# Redesigning a nanobody against a Serratia DUF4902 protein

The surface this nanobody covers centres on a β-strand of the target, a DUF4902 domain-containing protein from Serratia. Neighbouring strands, helices and loops surround it with a mixture of hydrophobic and acidic side chains. All structures and binding outcomes here are computed, not measured.

Target sequence, possibly one domain of the protein: MNMTWLISFDIKTAGVETEKHLIVQADCLAMAEHGVKQMGATWWPELQQDEGEHWWCFDQGEVWFSAITLLEDVEFSILRGLGFLSLWQVSETPDGVIVRDEFGHCWQDYRR

Starting nanobody: EVQLVESGGGLVQAGGSLRLSCVASGIPKYYGNMAWYRQPPGNERDWVATIGPTSISYADSVKGRFTVSRDNAKNTLYLQMNSLEPEDTATYYCWDRFLKIWGQGTLVTVSS

Residues are numbered sequentially along each chain, not by an antibody scheme. Initially, the binder's CDR1 loop forms backbone hydrogen bonds with target Ser66 and Ile68, CDR2 meets target Leu29 and Glu33, and CDR3 reaches target Asp10 and Glu19. Every replacement is in the binder, and each variant is built on and compared with the baseline, the best design so far.

## 1. p.Tyr30Leu and p.Lys100Tyr

Following these replacements, the complex shows severely impaired predicted binding. In the baseline, binder Tyr30 rests on target Ala67 and Thr69, while binder Lys100 forms salt bridges with target Asp10 and Glu19. The variant cannot be placed reliably, but removing a positive charge beside two carboxylates is a plausible cost.

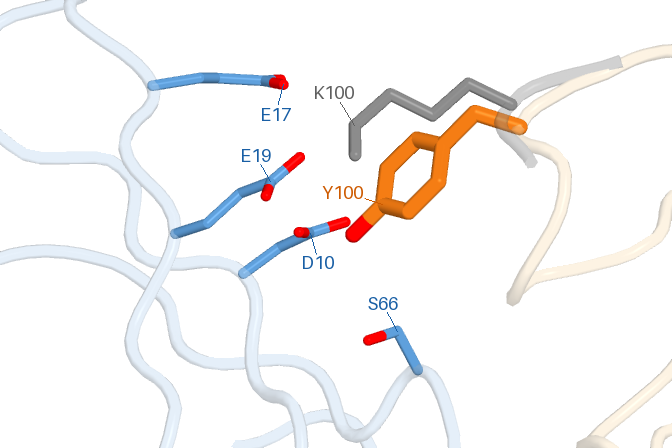
Replacement p.Lys100Tyr, laid onto the baseline pose near target Asp10 and Glu19, with the old side chain gray, the new one orange and target residues blue. Throughout, dashed lines are the polar contacts of just the one model drawn; the text goes by what most predictions agree on, which may be fewer bonds.

## 2. p.Ser57His and p.Arg97Trp

Against the baseline, this pair is predicted to be far weaker. Binder Ser57 only grazes target Glu53, whereas binder Arg97 pairs with target Asp10 and lies against Trp64 and Ser66. Tryptophan cannot make that salt bridge, but without a dependable model of the complex, either replacement could be responsible.

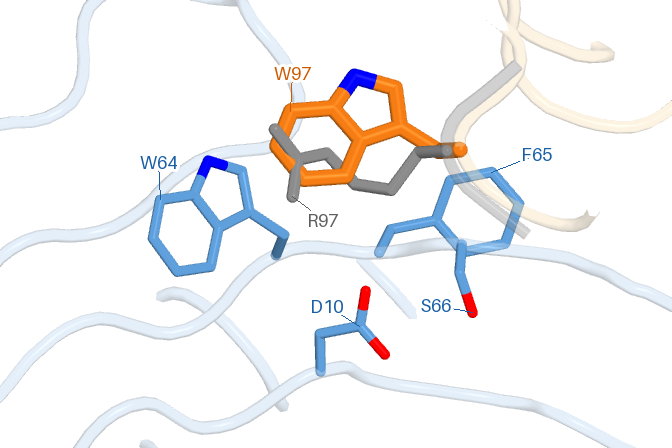
Replacement p.Arg97Trp, overlaid on the baseline pose beside target Asp10, Trp64 and Ser66.

## 3. p.Tyr30Ile and p.Gly52His

With these applied, binding is expected to be greatly reduced. Binder Tyr30 again loses its ring, and histidine adds polar bulk where binder Gly52 just brushes target His54. The variant's position is too uncertain to show which matters.

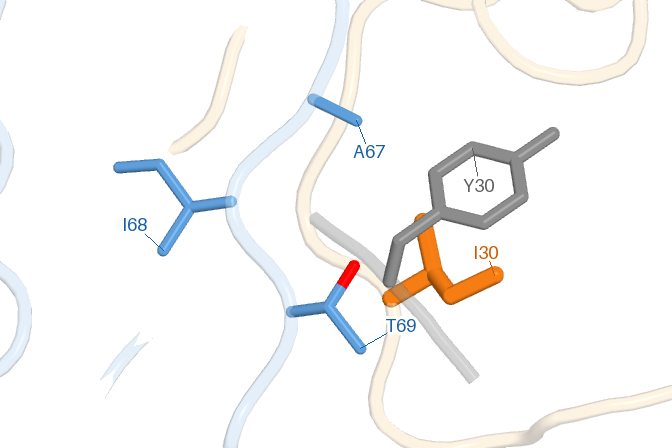
Replacement p.Tyr30Ile near target Ala67, Ile68 and Thr69.

## 4. p.Pro53Val and p.Phe98Tyr

These changes seem to hurt predicted binding. Binder Pro53 sits among target Leu29, Glu33, Phe65 and Ile68, and binder Phe98 covers target Ser8, Ser66 and Ala67. Both replacements look modest, yet no trustworthy arrangement emerges to explain the loss.

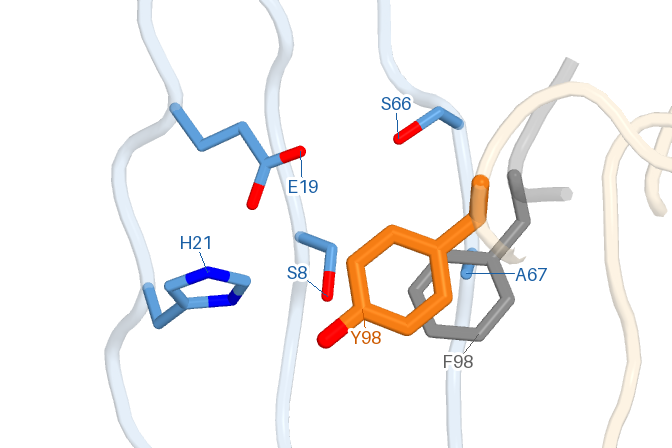
Replacement p.Phe98Tyr beside target Ser8, Ser66 and Ala67.

## 5. p.Lys29Arg and p.Gly52Phe

Following these replacements, the modelled complex shows improved binding. Binder Lys29 touches target Thr69 and pairs with Glu75. Arginine, with its broader charged group, bridges both target Glu72 and Glu75, and also hydrogen-bonds to the backbone of target Leu70.

Binder Phe52 covers target His54 and the stretch from Phe65 to Ile68, apparently filling room that glycine leaves empty. A few contacts elsewhere are exchanged. Either replacement may drive the gain, and both enter the baseline.

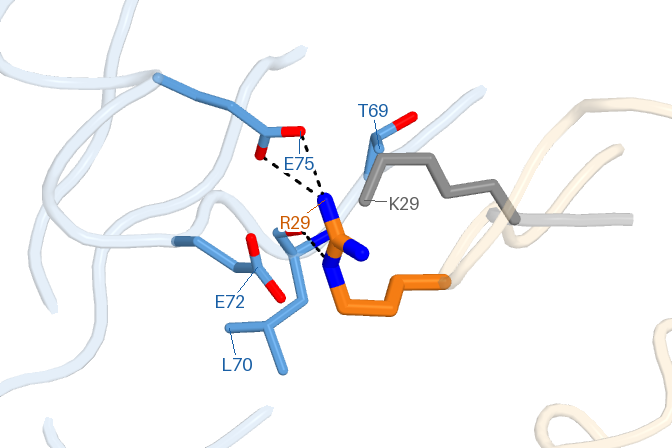
Replacement p.Lys29Arg among target Thr69, Leu70, Glu72 and Glu75.

## 6. p.Gly32Ser and p.Thr54Ser

This variant is computed to bind much more weakly than the baseline. Binder position 54 trades packing on target Leu29 for hydrogen bonds to Glu33. Binder Ser32 only skims the central strand, but binder Arg29 loses its backbone pairing with target Leu70 and its packing on Leu70 and Glu72. A side chain at position 32 may distort CDR1.

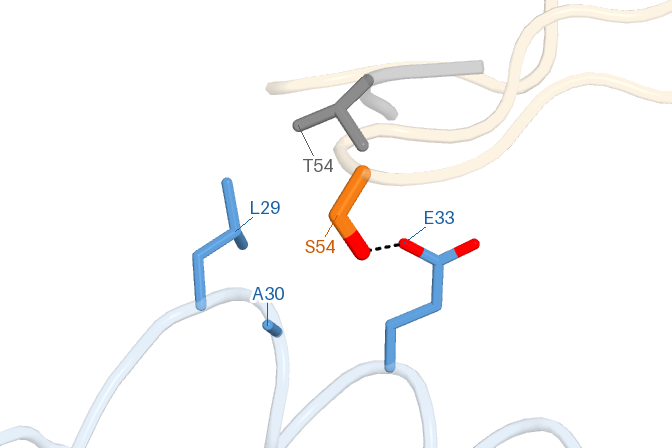
Replacement p.Thr54Ser beside target Leu29, Ala30 and Glu33.

## 7. p.Arg29Thr and p.Thr54Tyr

With these in place, predicted binding falls sharply, and the binder has no well-defined placement. Threonine lacks the length and charge with which binder Arg29 engages target Glu72 and Glu75. Tyrosine may also be too large where binder Thr54 meets target Leu29.

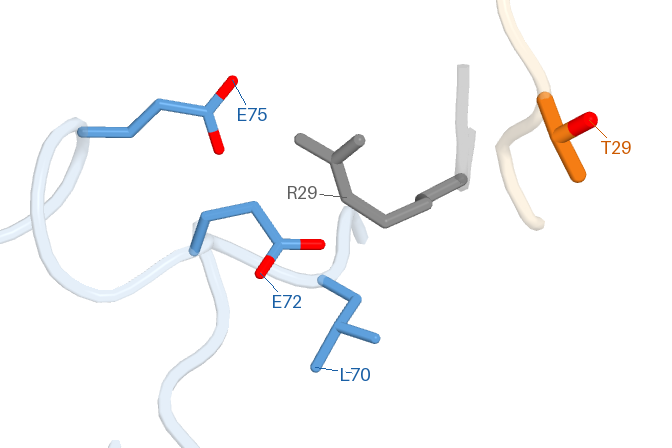
Replacement p.Arg29Thr near target Leu70, Glu72 and Glu75.

## 8. p.Arg97Ser and p.Phe98Leu

This pair appears to weaken modelled binding. Binder Arg97 now rests on target Trp64, a contact that serine gives up. Binder Phe98 spans target Ser8, Glu19, His21, Ser66 and Ala67, but leucine retains only Ala67. Binder Phe52 also loses much of its strand contact. A flat ring probably covers this surface better than a branched chain.

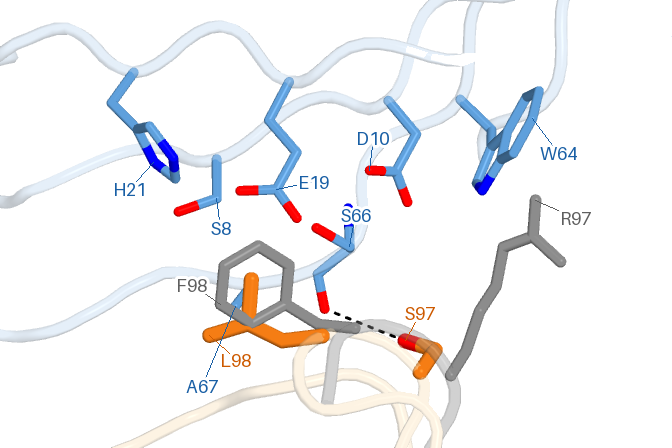
Replacements p.Phe98Leu and p.Arg97Ser near target Ser8, His21, Trp64 and Ala67.

## 9. p.Arg97Met and p.Lys100Asn

After these replacements, the complex shows badly impaired predicted binding, with no reliable geometry. CDR3 loses both positive charges, and with them the salt bridge from binder Lys100 to target Asp10. As in variant 1, a neutral residue at position 100 may suit this acidic patch poorly.

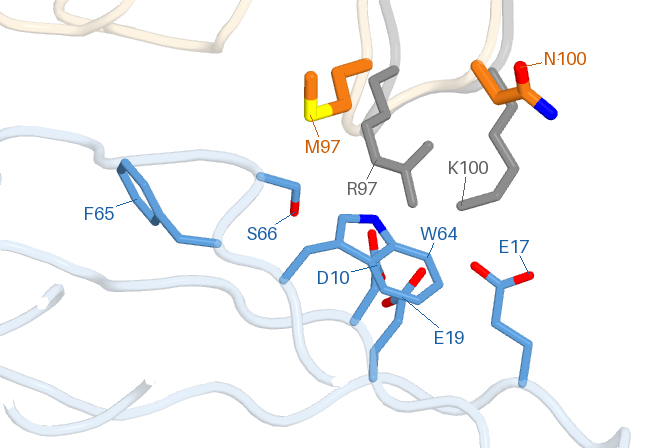
Replacements p.Arg97Met and p.Lys100Asn near target Asp10, Glu19 and Trp64.

## 10. p.Pro53Leu and p.Arg97Trp

Relative to the baseline, this combination is predicted to be stronger. Binder Leu53 keeps proline's current contacts with target Leu29, Glu33 and Phe65 and adds Ile68, extending across a largely hydrophobic patch. Binder Trp97 gives up arginine's packing on target Trp64 and scarcely meets Asp10.

The contacts point to leucine, though it is not tested alone. Both replacements are carried forward, so p.Arg97Trp, also part of variant 2, is acceptable in this setting.

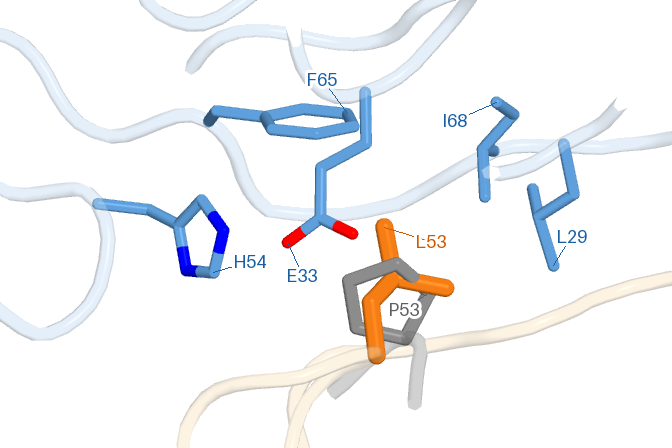
Replacement p.Pro53Leu among target Leu29, Glu33, Phe65 and Ile68.

## 11. p.Phe52Trp and p.Phe98Tyr

With these applied, binding is expected to be reduced. Both new rings keep the old contacts and add a hydrogen bond, binder Trp52 to the backbone of target Phe65 and binder Tyr98 to target Glu19. Only the packing of binder Asn33 on target Ser66 disappears. The contacts hardly explain the result: more hydrogen bonds need not mean a better design.

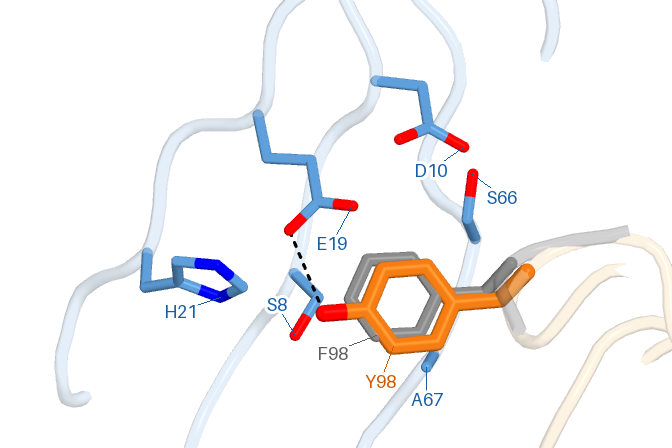
Replacement p.Phe98Tyr near target Glu19, His21 and Ser66.

## 12. p.Gly32Ile and p.Ser55Gln

These changes seem to hurt predicted binding considerably, leaving the docking uncertain. Binder Gly32 lies close to target Ser66 and Ala67, where isoleucine may not fit. Glutamine may also disrupt the hydrogen bond from binder Ser55 to target His54.

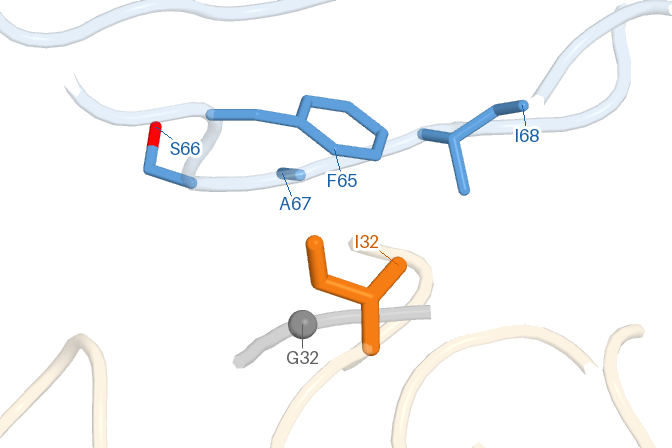
Replacement p.Gly32Ile beside the target strand from Phe65 to Ile68.

## 13. p.Tyr31Ile and p.Thr54Ser

Following these replacements, the complex shows improved computed binding. Binder Ile31 drops tyrosine's contact with target Trp5 but keeps the backbone hydrogen bond and packing with Ile68. Binder Ser54 preserves threonine's hydrogen bonds to target Glu33 while shedding its packing there.

No new contact explains the gain, although isoleucine's preference for strand conformations might help. Both replacements join the baseline. Because Ser54 is acceptable here, p.Gly32Ser becomes the likelier culprit in variant 6.

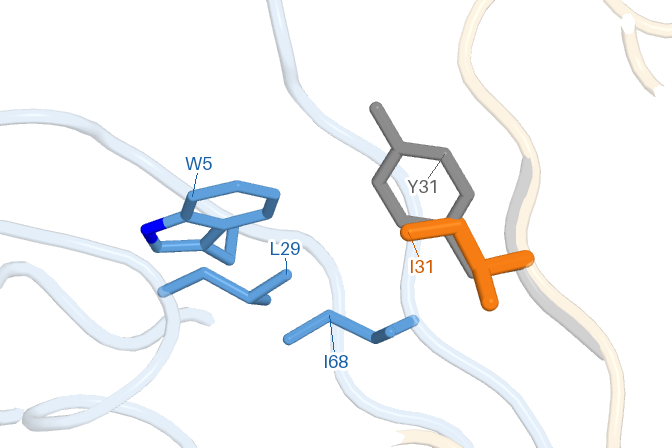
Replacement p.Tyr31Ile near target Trp5, Leu29 and Ile68.

## 14. p.Leu53Val and p.Phe98Tyr

Compared with the baseline, this variant is modelled as far weaker. The shorter binder Val53 keeps target Leu29 and Glu33 but loses Phe65 and Ile68, while binder Tyr98 loses target Glu19 and His21. Binder Arg29 also slips from its packing on target Leu70 and Glu72. New contacts from binder Trp97 to target Trp55 and Trp64 apparently do not compensate.

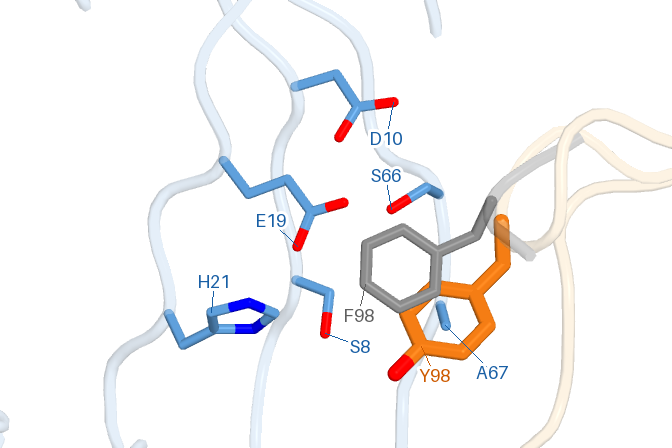
Replacement p.Phe98Tyr with target Ser8, Glu19, His21 and Ala67.

## 15. p.Gly32Glu and p.Leu53Val

With this pair applied, predicted binding is greatly reduced, and no credible binding mode is found. Valine again shortens binder position 53. Glutamate puts bulk and negative charge where binder Gly32 skirts target Ser66 and Ala67, on an already acidic face.

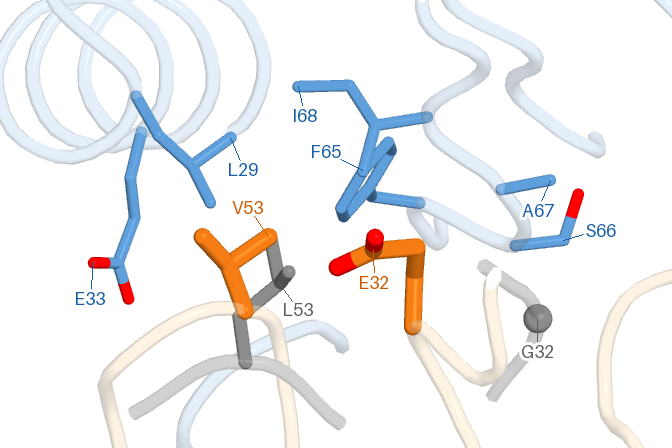
Replacements p.Leu53Val and p.Gly32Glu near target Leu29, Phe65, Ser66 and Ile68.

## 16. p.Pro28Glu and p.Tyr30Trp

These changes appear very damaging to modelled binding. Binder Pro28 has little contact with target Thr69 but may shape CDR1, and binder Tyr30 leans on target Ala67. A looser, more acidic loop or an oversized ring could be responsible, but the structure is too uncertain to say.

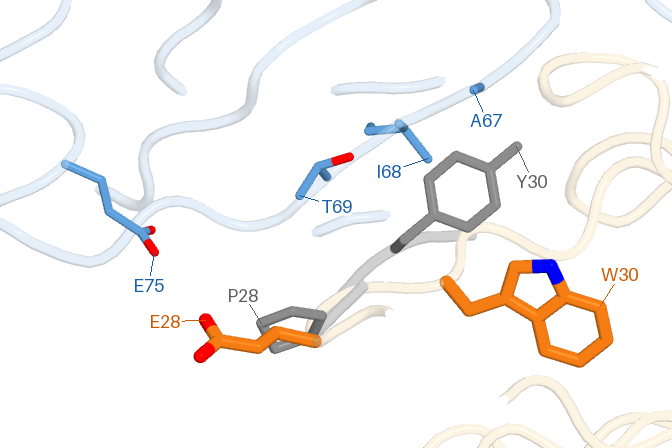
Replacements p.Tyr30Trp and p.Pro28Glu, superimposed on the baseline pose near target Ala67, Thr69 and Glu75.

## 17. p.Arg29Lys and p.Leu53Lys

After these replacements, the complex shows heavily impaired predicted binding and cannot be modelled with confidence. Lysine keeps the charge of binder Arg29 but offers fewer hydrogen-bond donors near target Leu70, Glu72 and Glu75. At binder position 53, it brings a charge among target Leu29, Phe65 and Ile68, which is probably costly despite nearby Glu33.

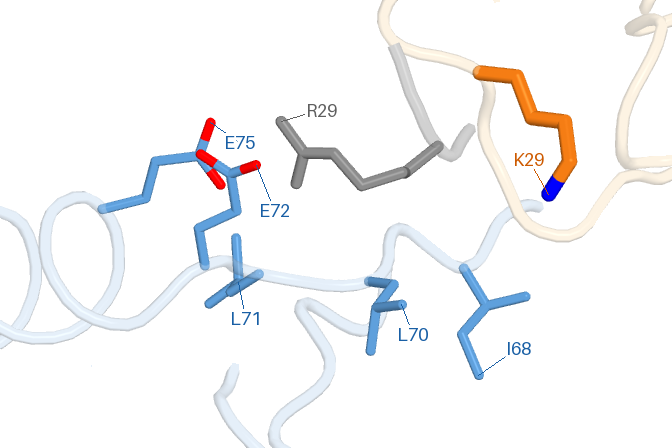
Replacement p.Arg29Lys, laid onto the baseline pose near target Leu70, Glu72 and Glu75.

## 18. p.Arg29Lys and p.Phe52Leu

Against the baseline, this pair is predicted to be weaker. Binder Lys29 keeps the salt bridge to target Glu75 and one hydrogen bond to Leu70, but loses Glu72. Binder Leu52 holds target His54 and Phe65 but no longer reaches Ser66, Ala67 or Ile68. Both positions altered in variant 5 lose contacts, so their contributions remain entangled.

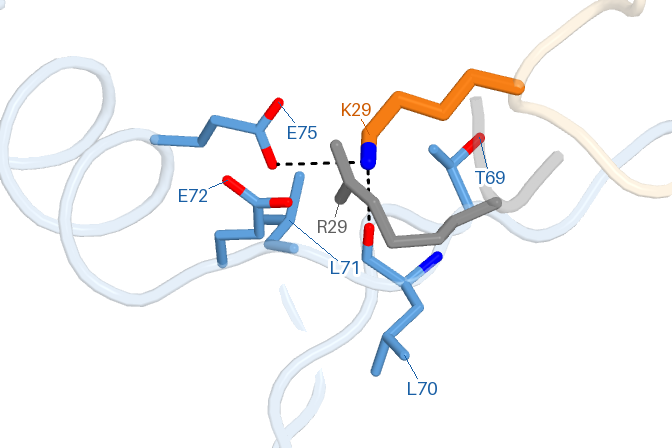
Replacement p.Arg29Lys among target Thr69, Leu70, Glu72 and Glu75.

## The best design

Variant 13 is the best overall, with a confidently modelled interface and far better predicted binding than the start. It carries p.Lys29Arg, p.Tyr31Ile, p.Gly52Phe, p.Pro53Leu, p.Thr54Ser and p.Arg97Trp.

Final sequence: EVQLVESGGGLVQAGGSLRLSCVASGIPRYIGNMAWYRQPPGNERDWVATIFLSSISYADSVKGRFTVSRDNAKNTLYLQMNSLEPEDTATYYCWDWFLKIWGQGTLVTVSS

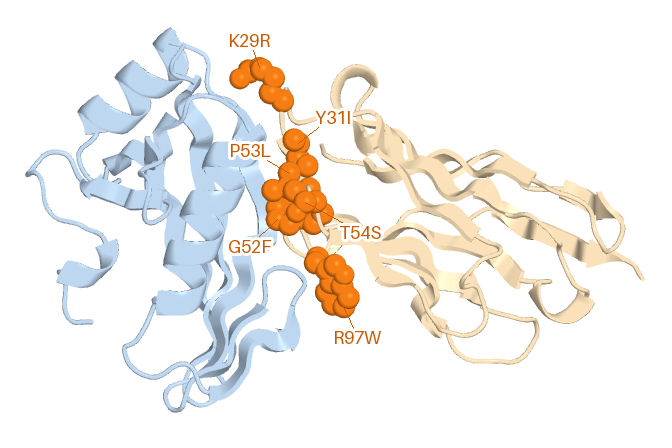
The whole final complex, with the target pale blue, the binder pale orange and side chains that differ from the start as orange spheres.

## What this target wants

The predictions favor a binder that pairs its backbone with the central strand, through binder Arg29, Ile31 and Asn33 opposite target Leu70, Ile68 and Ser66. They favor phenylalanine at binder positions 52 and 98 to cover that strand and its neighbours, and leucine at 53 to span target Leu29, Phe65 and Ile68.

Around this core, the acidic rim appears to suit positive or small polar partners: binder Arg29 for target Glu72 and Glu75, binder Lys100 for target Asp10, and binder Ser54 and Ser57 for target Glu33 and Glu53, respectively. Binder Trp97 makes little contact and has no clear role.

In the binder, the predictions disfavor replacing Tyr30, Gly32 or Lys100, shortening Arg29, placing valine or lysine at 53, and swapping either phenylalanine for leucine or a more polar ring. Since every variant changes two residues, each of these preferences remains an inference.